Biochemist: How does a small protein grip a surface where acidic side chains, hydrophobic patches and exposed loop backbone lie side by side? That is the problem at this site on a bacterial dTTP/UTP pyrophosphatase.

The target sequence is: MLSELLNNKKLILASQSPRRQELLKALEVDFEIRLKPIDESYPPGMQPGAIAEYIAKKKAEAFSDMLQPDEILITGDTLVFKGDIALGKPNDAQEAQEMLQLLSGTSHEVISSICVTTSTQQLVDHDLAKVYFRTFTSEEITHYINTYQPFDKAGAYGIQEWIGHVALQKLEGSYNTVMGLPTQKLYDLLQQLE

The starting design, an 82-residue minibinder, is: MEYKEFRKRLVEIVKEYIGEDPMSKEFEEVLLMFLHFYKSFKSGPPEKIDYDEYKKLISGLGIPAITEELLDKIIELLREIH

The two are predicted to dock like this:
Amino acid sequence: MLSELLNNKKLILASQSPRRQELLKALEVDFEIRLKPIDESYPPGMQPGAIAEYIAKKKAEAFSDMLQPDEILITGDTLVFKGDIALGKPNDAQEAQEMLQLLSGTSHEVISSICVTTSTQQLVDHDLAKVYFRTFTSEEITHYINTYQPFDKAGAYGIQEWIGHVALQKLEGSYNTVMGLPTQKLYDLLQQLE
Amino acid sequence: MEYKEFRKRLVEIVKEYIGEDPMSKEFEEVLLMFLHFYKSFKSGPPEKIDYDEYKKLISGLGIPAITEELLDKIIELLREIH
């Protein structure tokens, strides 16, 4: 059980994402939130999983000189790809609309990484899910953007929100990976800590 | 250059080379690709951007809508964002 493995340890999540916070909470562990902004740029030519892992590790580097011996840092990143097109967070409603139009009636990939860092170790992994949406109407897109304001989400959507309930046709992989935290892989990494 | 100005100029360039239908999937794909590059390049140090390497990468994707002339124009625009 994780609670026994983490006895006398302080788990730290480096994310403001409510989705990641809820998902980590679901592993029945206590944690603190600690944030440091970083430059999330990455080199050209990397595969999506490698990009997600690179960014998760880069986030951890911002904290590495601050970690106490009893602290365990969790960082991660979530990327949405339609083919070769990376979809980040939309800057405004029009970009969000364009993203949802691109994802409409087709499949895309979501990659979420996790990086677990202690004062002596770092373990990293990622997970990939393939998401299939039915075709959205223009009204559905407008309703979702106006009501849910998905400007903080890669690909302009949160699968747990109304849009997932009305449009998700098929999911290959983990639902939690689409939400932004690959909890099964995180559970495995936490068990591998010395 | 801030996002709104970059987007406006990008749309003008893309319309010139691949047509005026902003609802076409081809238009949206090109637009979203380079809006992502804007965000990535804007967040990182400008001296670390290897524009020739990005140009080669994008050309290697084999996207028919992205001609060498279109790509050259967009790279010129990306050089101006800092």

Structural biologist: All the structures and changes in binding here are predictions, not measurements. Each binder mutant is compared with the reference, the best design so far.

Biochemist: What does S43F+L57K do?

Structural biologist: Ser43, on binder helix 2, grazes target Asp39, Glu40 and Ser41, while Leu57, on helix 3, rests against target Pro44 and Gly45. The mutant comes out behind in the prediction. Phe43 only brushes Asp39, and Lys57 keeps just Gly45. Neither seems to gain a useful partner, but their effects cannot be separated.

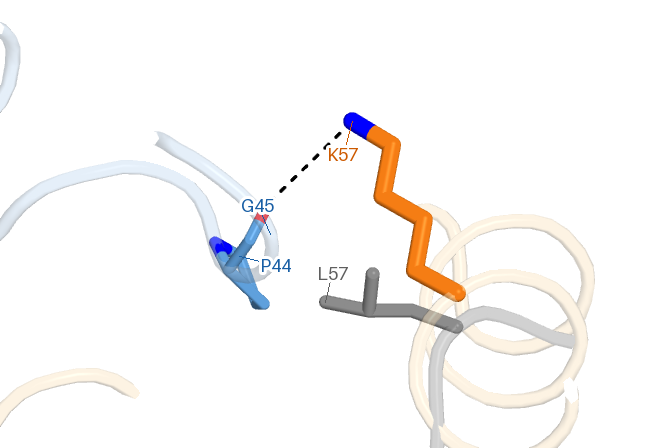
L57K beside target Pro44 and Gly45, with the old side chain gray, the new one orange and target residues blue. These views use one predicted model apiece and draw its polar contacts as dashes; the text goes by what most predictions agree on, which may be fewer bonds.

Biochemist: And L31R?

Structural biologist: Leu31, on helix 2, scarcely reaches target Glu98. Predicted binding is greatly reduced, and no reliable pose emerges. So faint a contact cannot explain that; perhaps leucine supports the binder's own fold.

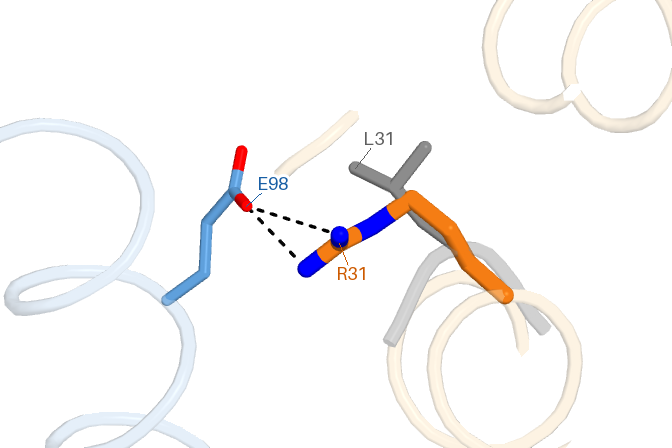
L31R near target Glu98.

Biochemist: What about L31P?

Structural biologist: This replaces the same leucine near target Glu98. It also scores far below the reference, with no dependable placement. Proline lacks a backbone amide hydrogen and probably disrupts the helix.

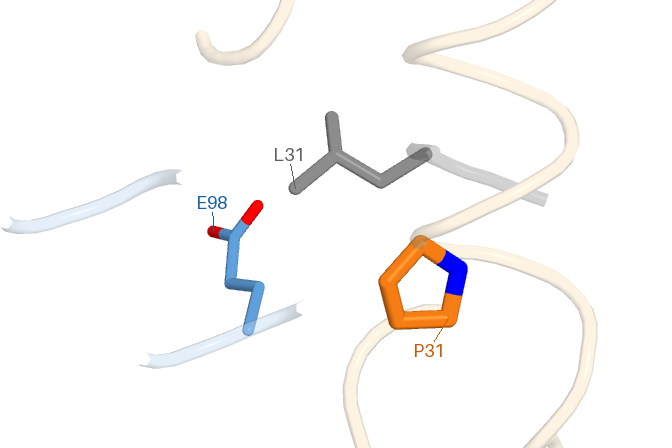
L31P near target Glu98.

Biochemist: How does Y3H fare?

Structural biologist: Tyr3, on helix 1, lies against target Asn91 and Glu95 and hydrogen-bonds to the latter. The mutation is predicted to be strongly deleterious, leaving the pose uncertain. Histidine may be too short to reproduce the phenol's contacts.

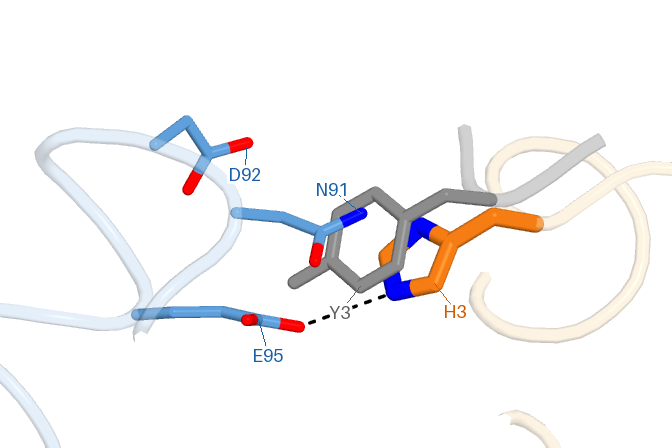
Y3H with target Asn91, Asp92 and Glu95.

Biochemist: What happens with G44M+L57Q?

Structural biologist: Gly44, in a binder loop, skims target Asp39 and Ser41; Leu57 covers target Pro44 and Gly45. Predicted binding is greatly improved, and this becomes the reference. Met44 settles against Ser41, while Gln57 retains Pro44 and hydrogen-bonds to the Gly45 backbone. Added packing and a polar partner for exposed backbone could both help, so neither mutation gets sole credit.

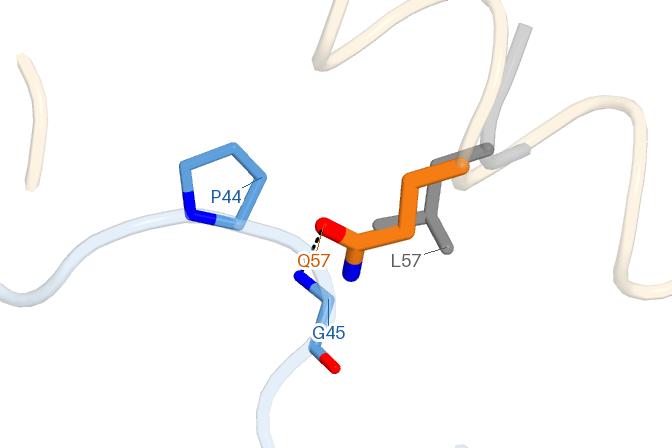
L57Q beside target Pro44 and Gly45.

Biochemist: On that background, what does R7M do?

Structural biologist: Arg7, on helix 1, forms a salt bridge with target Glu98. The mutant falls far behind in the prediction and cannot be placed with confidence. Methionine offers length without charge or a hydrogen-bond donor, which probably suits that carboxylate poorly.

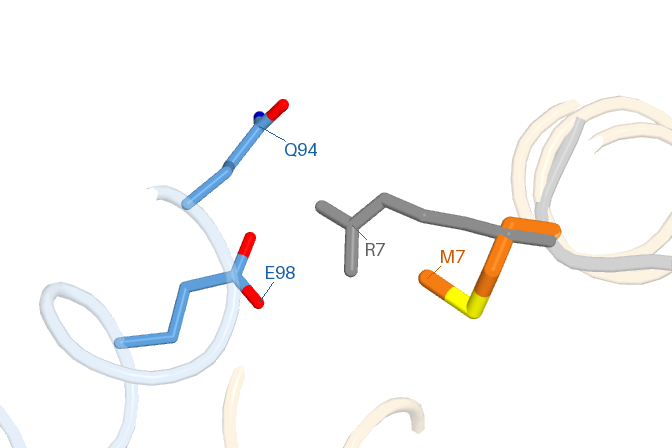
R7M laid onto the earlier design's pose, with target Gln94 and Glu98.

Biochemist: And S40N?

Structural biologist: Ser40, on helix 2, makes only glancing contact with target Ser41. The mutation is predicted to boost binding and is carried forward. Asn40 fits against target Ser41 and Tyr42 and hydrogen-bonds to the Tyr42 backbone. Its amide apparently spans a gap that serine cannot.

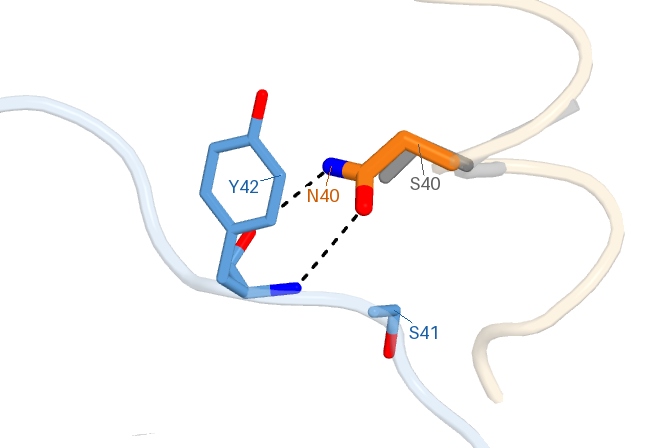
S40N with target Ser41 and Tyr42.

Biochemist: What comes of K39L?

Structural biologist: Lys39, on helix 2, hydrogen-bonds to the target's Lys89 backbone and Asn91, and pairs with its Glu95. Predicted binding drops sharply. The binder adopts a different pose, with Leu39 against target Ile85 and Leu102. Leucine cannot maintain the polar network, which likely helps set the binder's orientation.

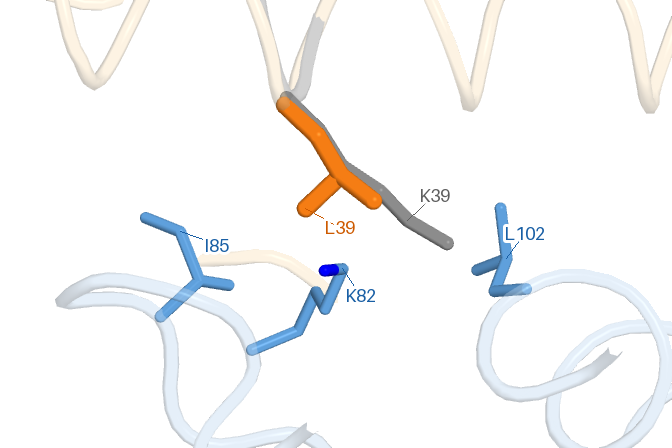
K39L with target Lys82, Ile85 and Leu102, the old binder laid onto the new pose.

Biochemist: How about S43N?

Structural biologist: Ser43 lightly touches target Asp39 and Ser41. The mutation is predicted to be neutral and is not kept. Asn43 stays equally peripheral, and a new salt bridge between binder Lys4 and target Asp92 brings no evident advantage.

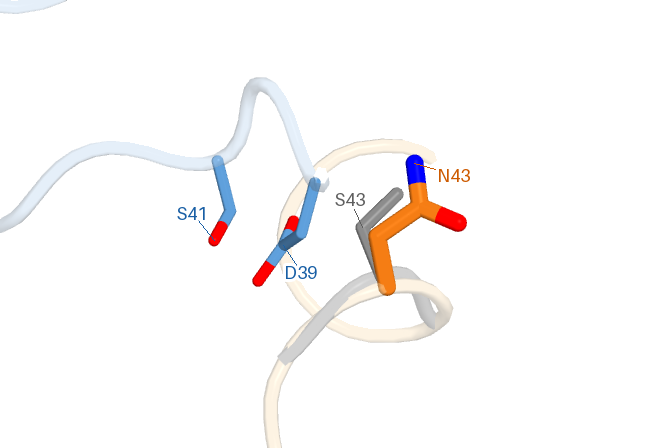
S43N near target Asp39 and Ser41.

Biochemist: And K25Q?

Structural biologist: Lys25, on helix 2, hydrogen-bonds to the backbone of target Gln101. Predicted binding is essentially unchanged, so the reference stands. Gln25 merely brushes target Leu102, suggesting that the lost bond contributes little.

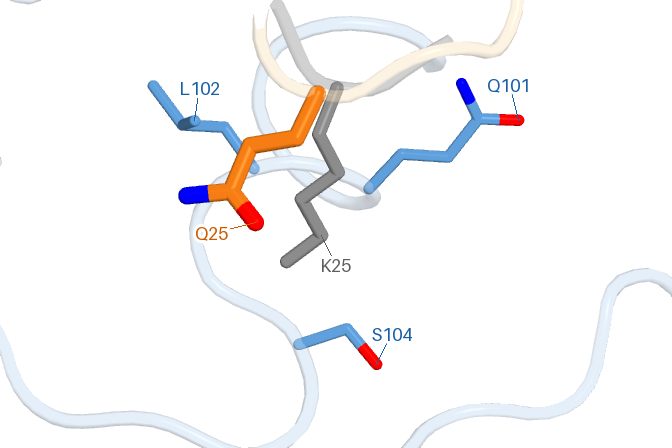
K25Q with target Gln101, Leu102 and Ser104.

Biochemist: What does Y54V do?

Structural biologist: Tyr54, on helix 3, hydrogen-bonds to the target's Tyr42 backbone and leans on its Pro44. The mutant scores about level with the reference and is set aside. Val54 keeps the proline contact but loses the bond, and binder Gln57 slips off Pro44. Those lost contacts appear dispensable here.

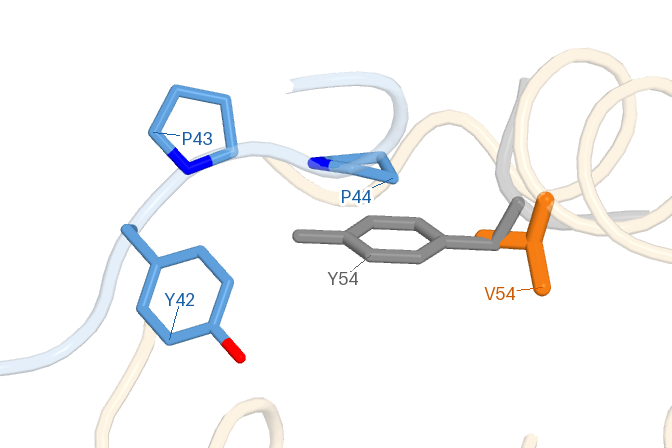
Y54V beside target Tyr42, Pro43 and Pro44.

Biochemist: What about N40F?

Structural biologist: Asn40 touches target Ser41 and Tyr42 and bonds to the latter's backbone. Phenylalanine is predicted to diminish binding. It touches both residues but cannot make that bond, and binder His36 also loses its hydrogen bond to Tyr42. Bulk seems a poor substitute for polar pairing here.

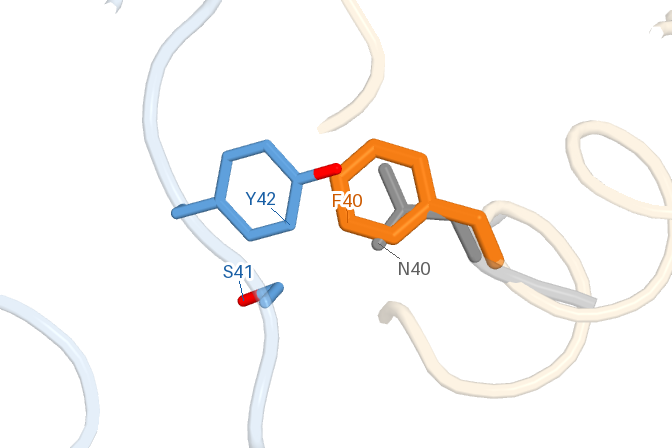
N40F with target Ser41 and Tyr42.

Biochemist: How does E28L fare?

Structural biologist: Glu28, on helix 2, lies against target Gln101 and hydrogen-bonds to it. The mutant comes out ahead in the prediction and becomes the reference. Leu28 contacts target Glu98 and Gln101, although binder Glu29 loses touch with target Leu102. Leucine plausibly covers the methylene groups of its partners while removing a negative charge near Glu98.

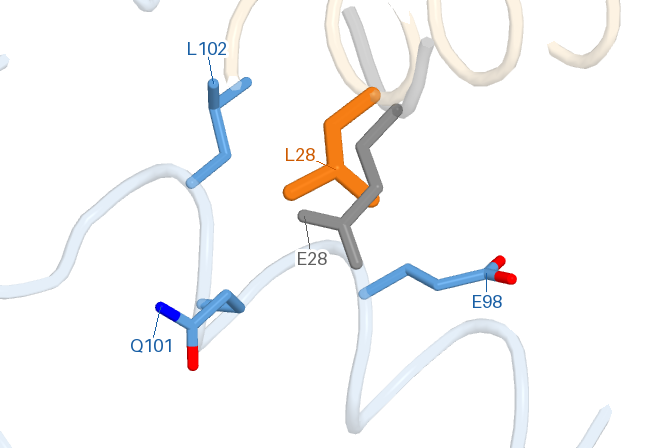
E28L with target Glu98, Gln101 and Leu102.

Biochemist: And R7V+L32F?

Structural biologist: Arg7 touches target Gln94 and pairs with Glu98. Leu32, on helix 2, nestles among target Leu87, Glu98, Met99 and Leu102. Together the mutations reduce predicted binding. Val7 has no stable target contact, Phe32 loses Leu102, and target Glu95 loses both its packing with binder Leu35 and its salt bridge with binder Lys39. The missing arginine, the bulkier ring or both could be responsible.

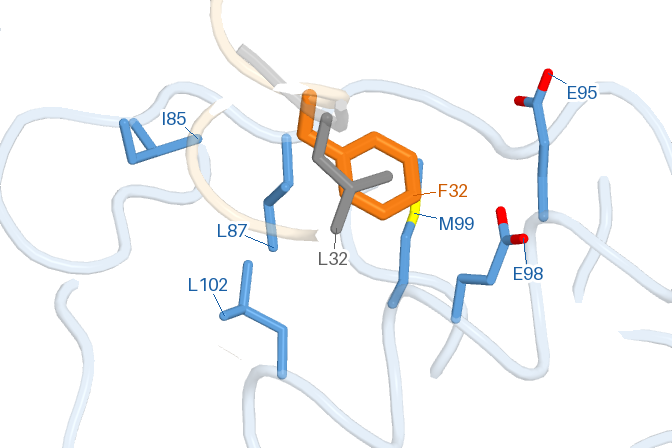
L32F among target Ile85, Leu87, Glu95, Glu98, Met99 and Leu102.

Biochemist: What happens with R7Y?

Structural biologist: Again Arg7 starts against target Gln94 and Glu98. This mutation is predicted to be neutral, and arginine stays. Tyr7 lies against Glu98 and hydrogen-bonds to it, and binder Leu31 now packs there too. Set beside methionine, this suggests that a hydrogen-bond donor matters more than positive charge.

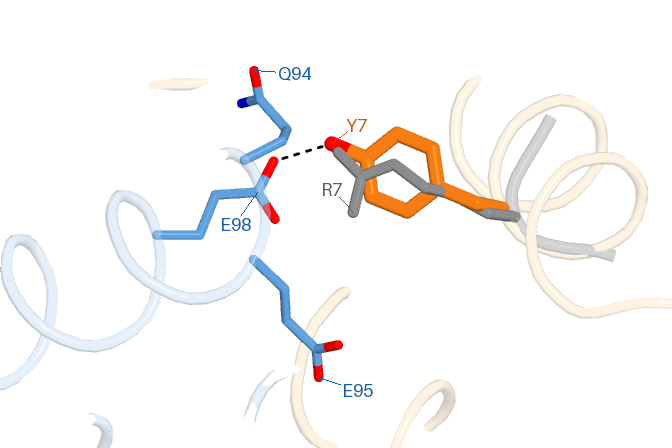
R7Y with target Gln94, Glu95 and Glu98.

Biochemist: And L32F+Q57H?

Structural biologist: Leu32 occupies its largely hydrophobic patch, while Gln57 touches target Pro44 and bonds to the Gly45 backbone. The mutant scores below the reference. His57 touches Gly45 without that bond, Phe32 loses target Leu102, and the same contacts with target Glu95 disappear. The recurrence suggests that phenylalanine disturbs how helix 2 sits, though no mutant isolates it.

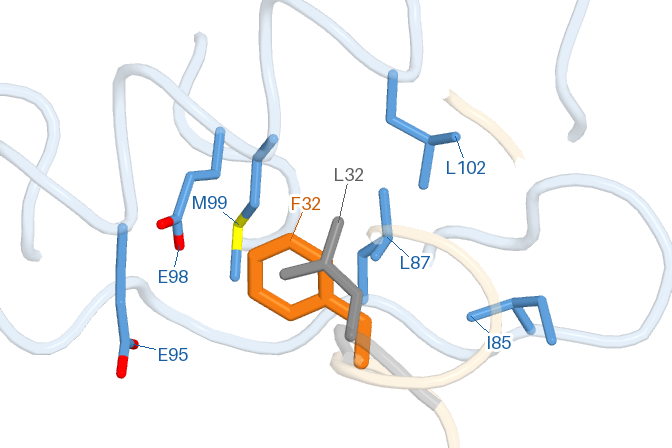
L32F with target Ile85, Leu87, Glu95, Glu98, Met99 and Leu102.

Biochemist: What does M23N do?

Structural biologist: Met23, in a binder loop, rests on target Gln101. Predicted binding holds roughly steady, and the reference is retained. Asn23 hydrogen-bonds to Gln101, perhaps an even trade for the packing.

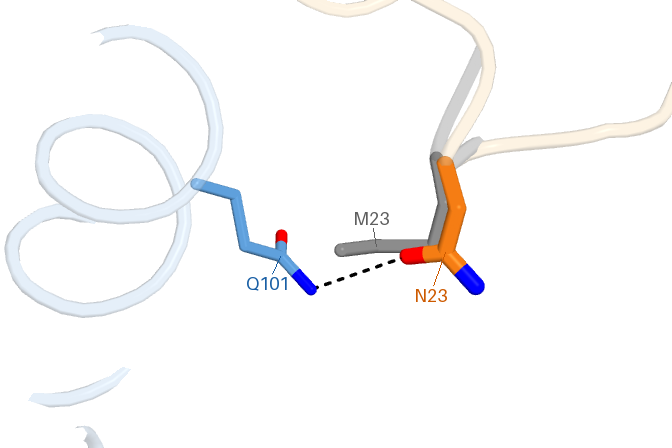
M23N beside target Gln101.

Biochemist: How about Q57S?

Structural biologist: Gln57 contacts target Pro44 and bonds to the Gly45 backbone. The mutant comes out about even in the prediction, so glutamine remains. Ser57 preserves the bond without the proline contact, implying that the bond is the more useful feature.

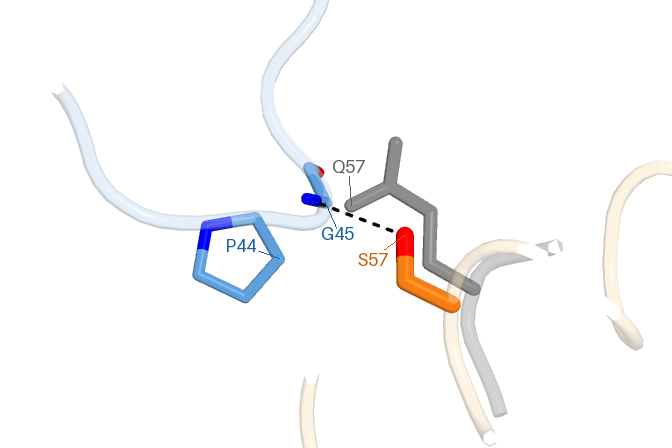
Q57S beside target Pro44 and Gly45.

Biochemist: Which design is best overall?

Structural biologist: The one carrying E28L+S40N+G44M+L57Q, which scores far above the start and has a confidently predicted interface. Its sequence is: MEYKEFRKRLVEIVKEYIGEDPMSKEFLEVLLMFLHFYKNFKSMPPEKIDYDEYKKQISGLGIPAITEELLDKIIELLREIH

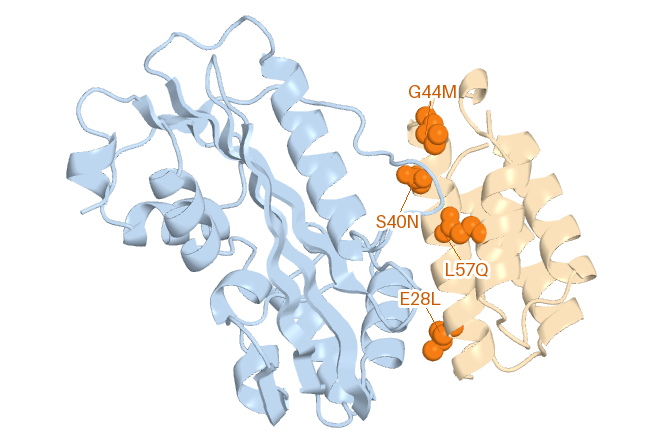
The whole final complex, target pale blue and binder pale orange, with side chains that differ from the start as orange spheres.

Biochemist: So what does this target want from a binder?

Structural biologist: The predictions favor polar partners for its acidic helix: binder Tyr3 and Lys39 at target Glu95, and arginine or tyrosine at binder position 7 for target Glu98. Alongside these, they favor leucine at binder positions 28 and 32 for packing, and at 31, possibly for the fold. The target's loop backbone suits hydrogen-bonding side chains, with asparagine at binder position 40 and glutamine or serine at 57. Binder Met44 may add packing, though its own contribution is unresolved.

Binder positions 23, 25, 43 and 54 tolerate the single mutations tried. The predictions argue against proline or arginine at 31, histidine at 3, glutamate at 28, nonpolar replacements at 7, 39 or 40 and, less certainly, phenylalanine at 32.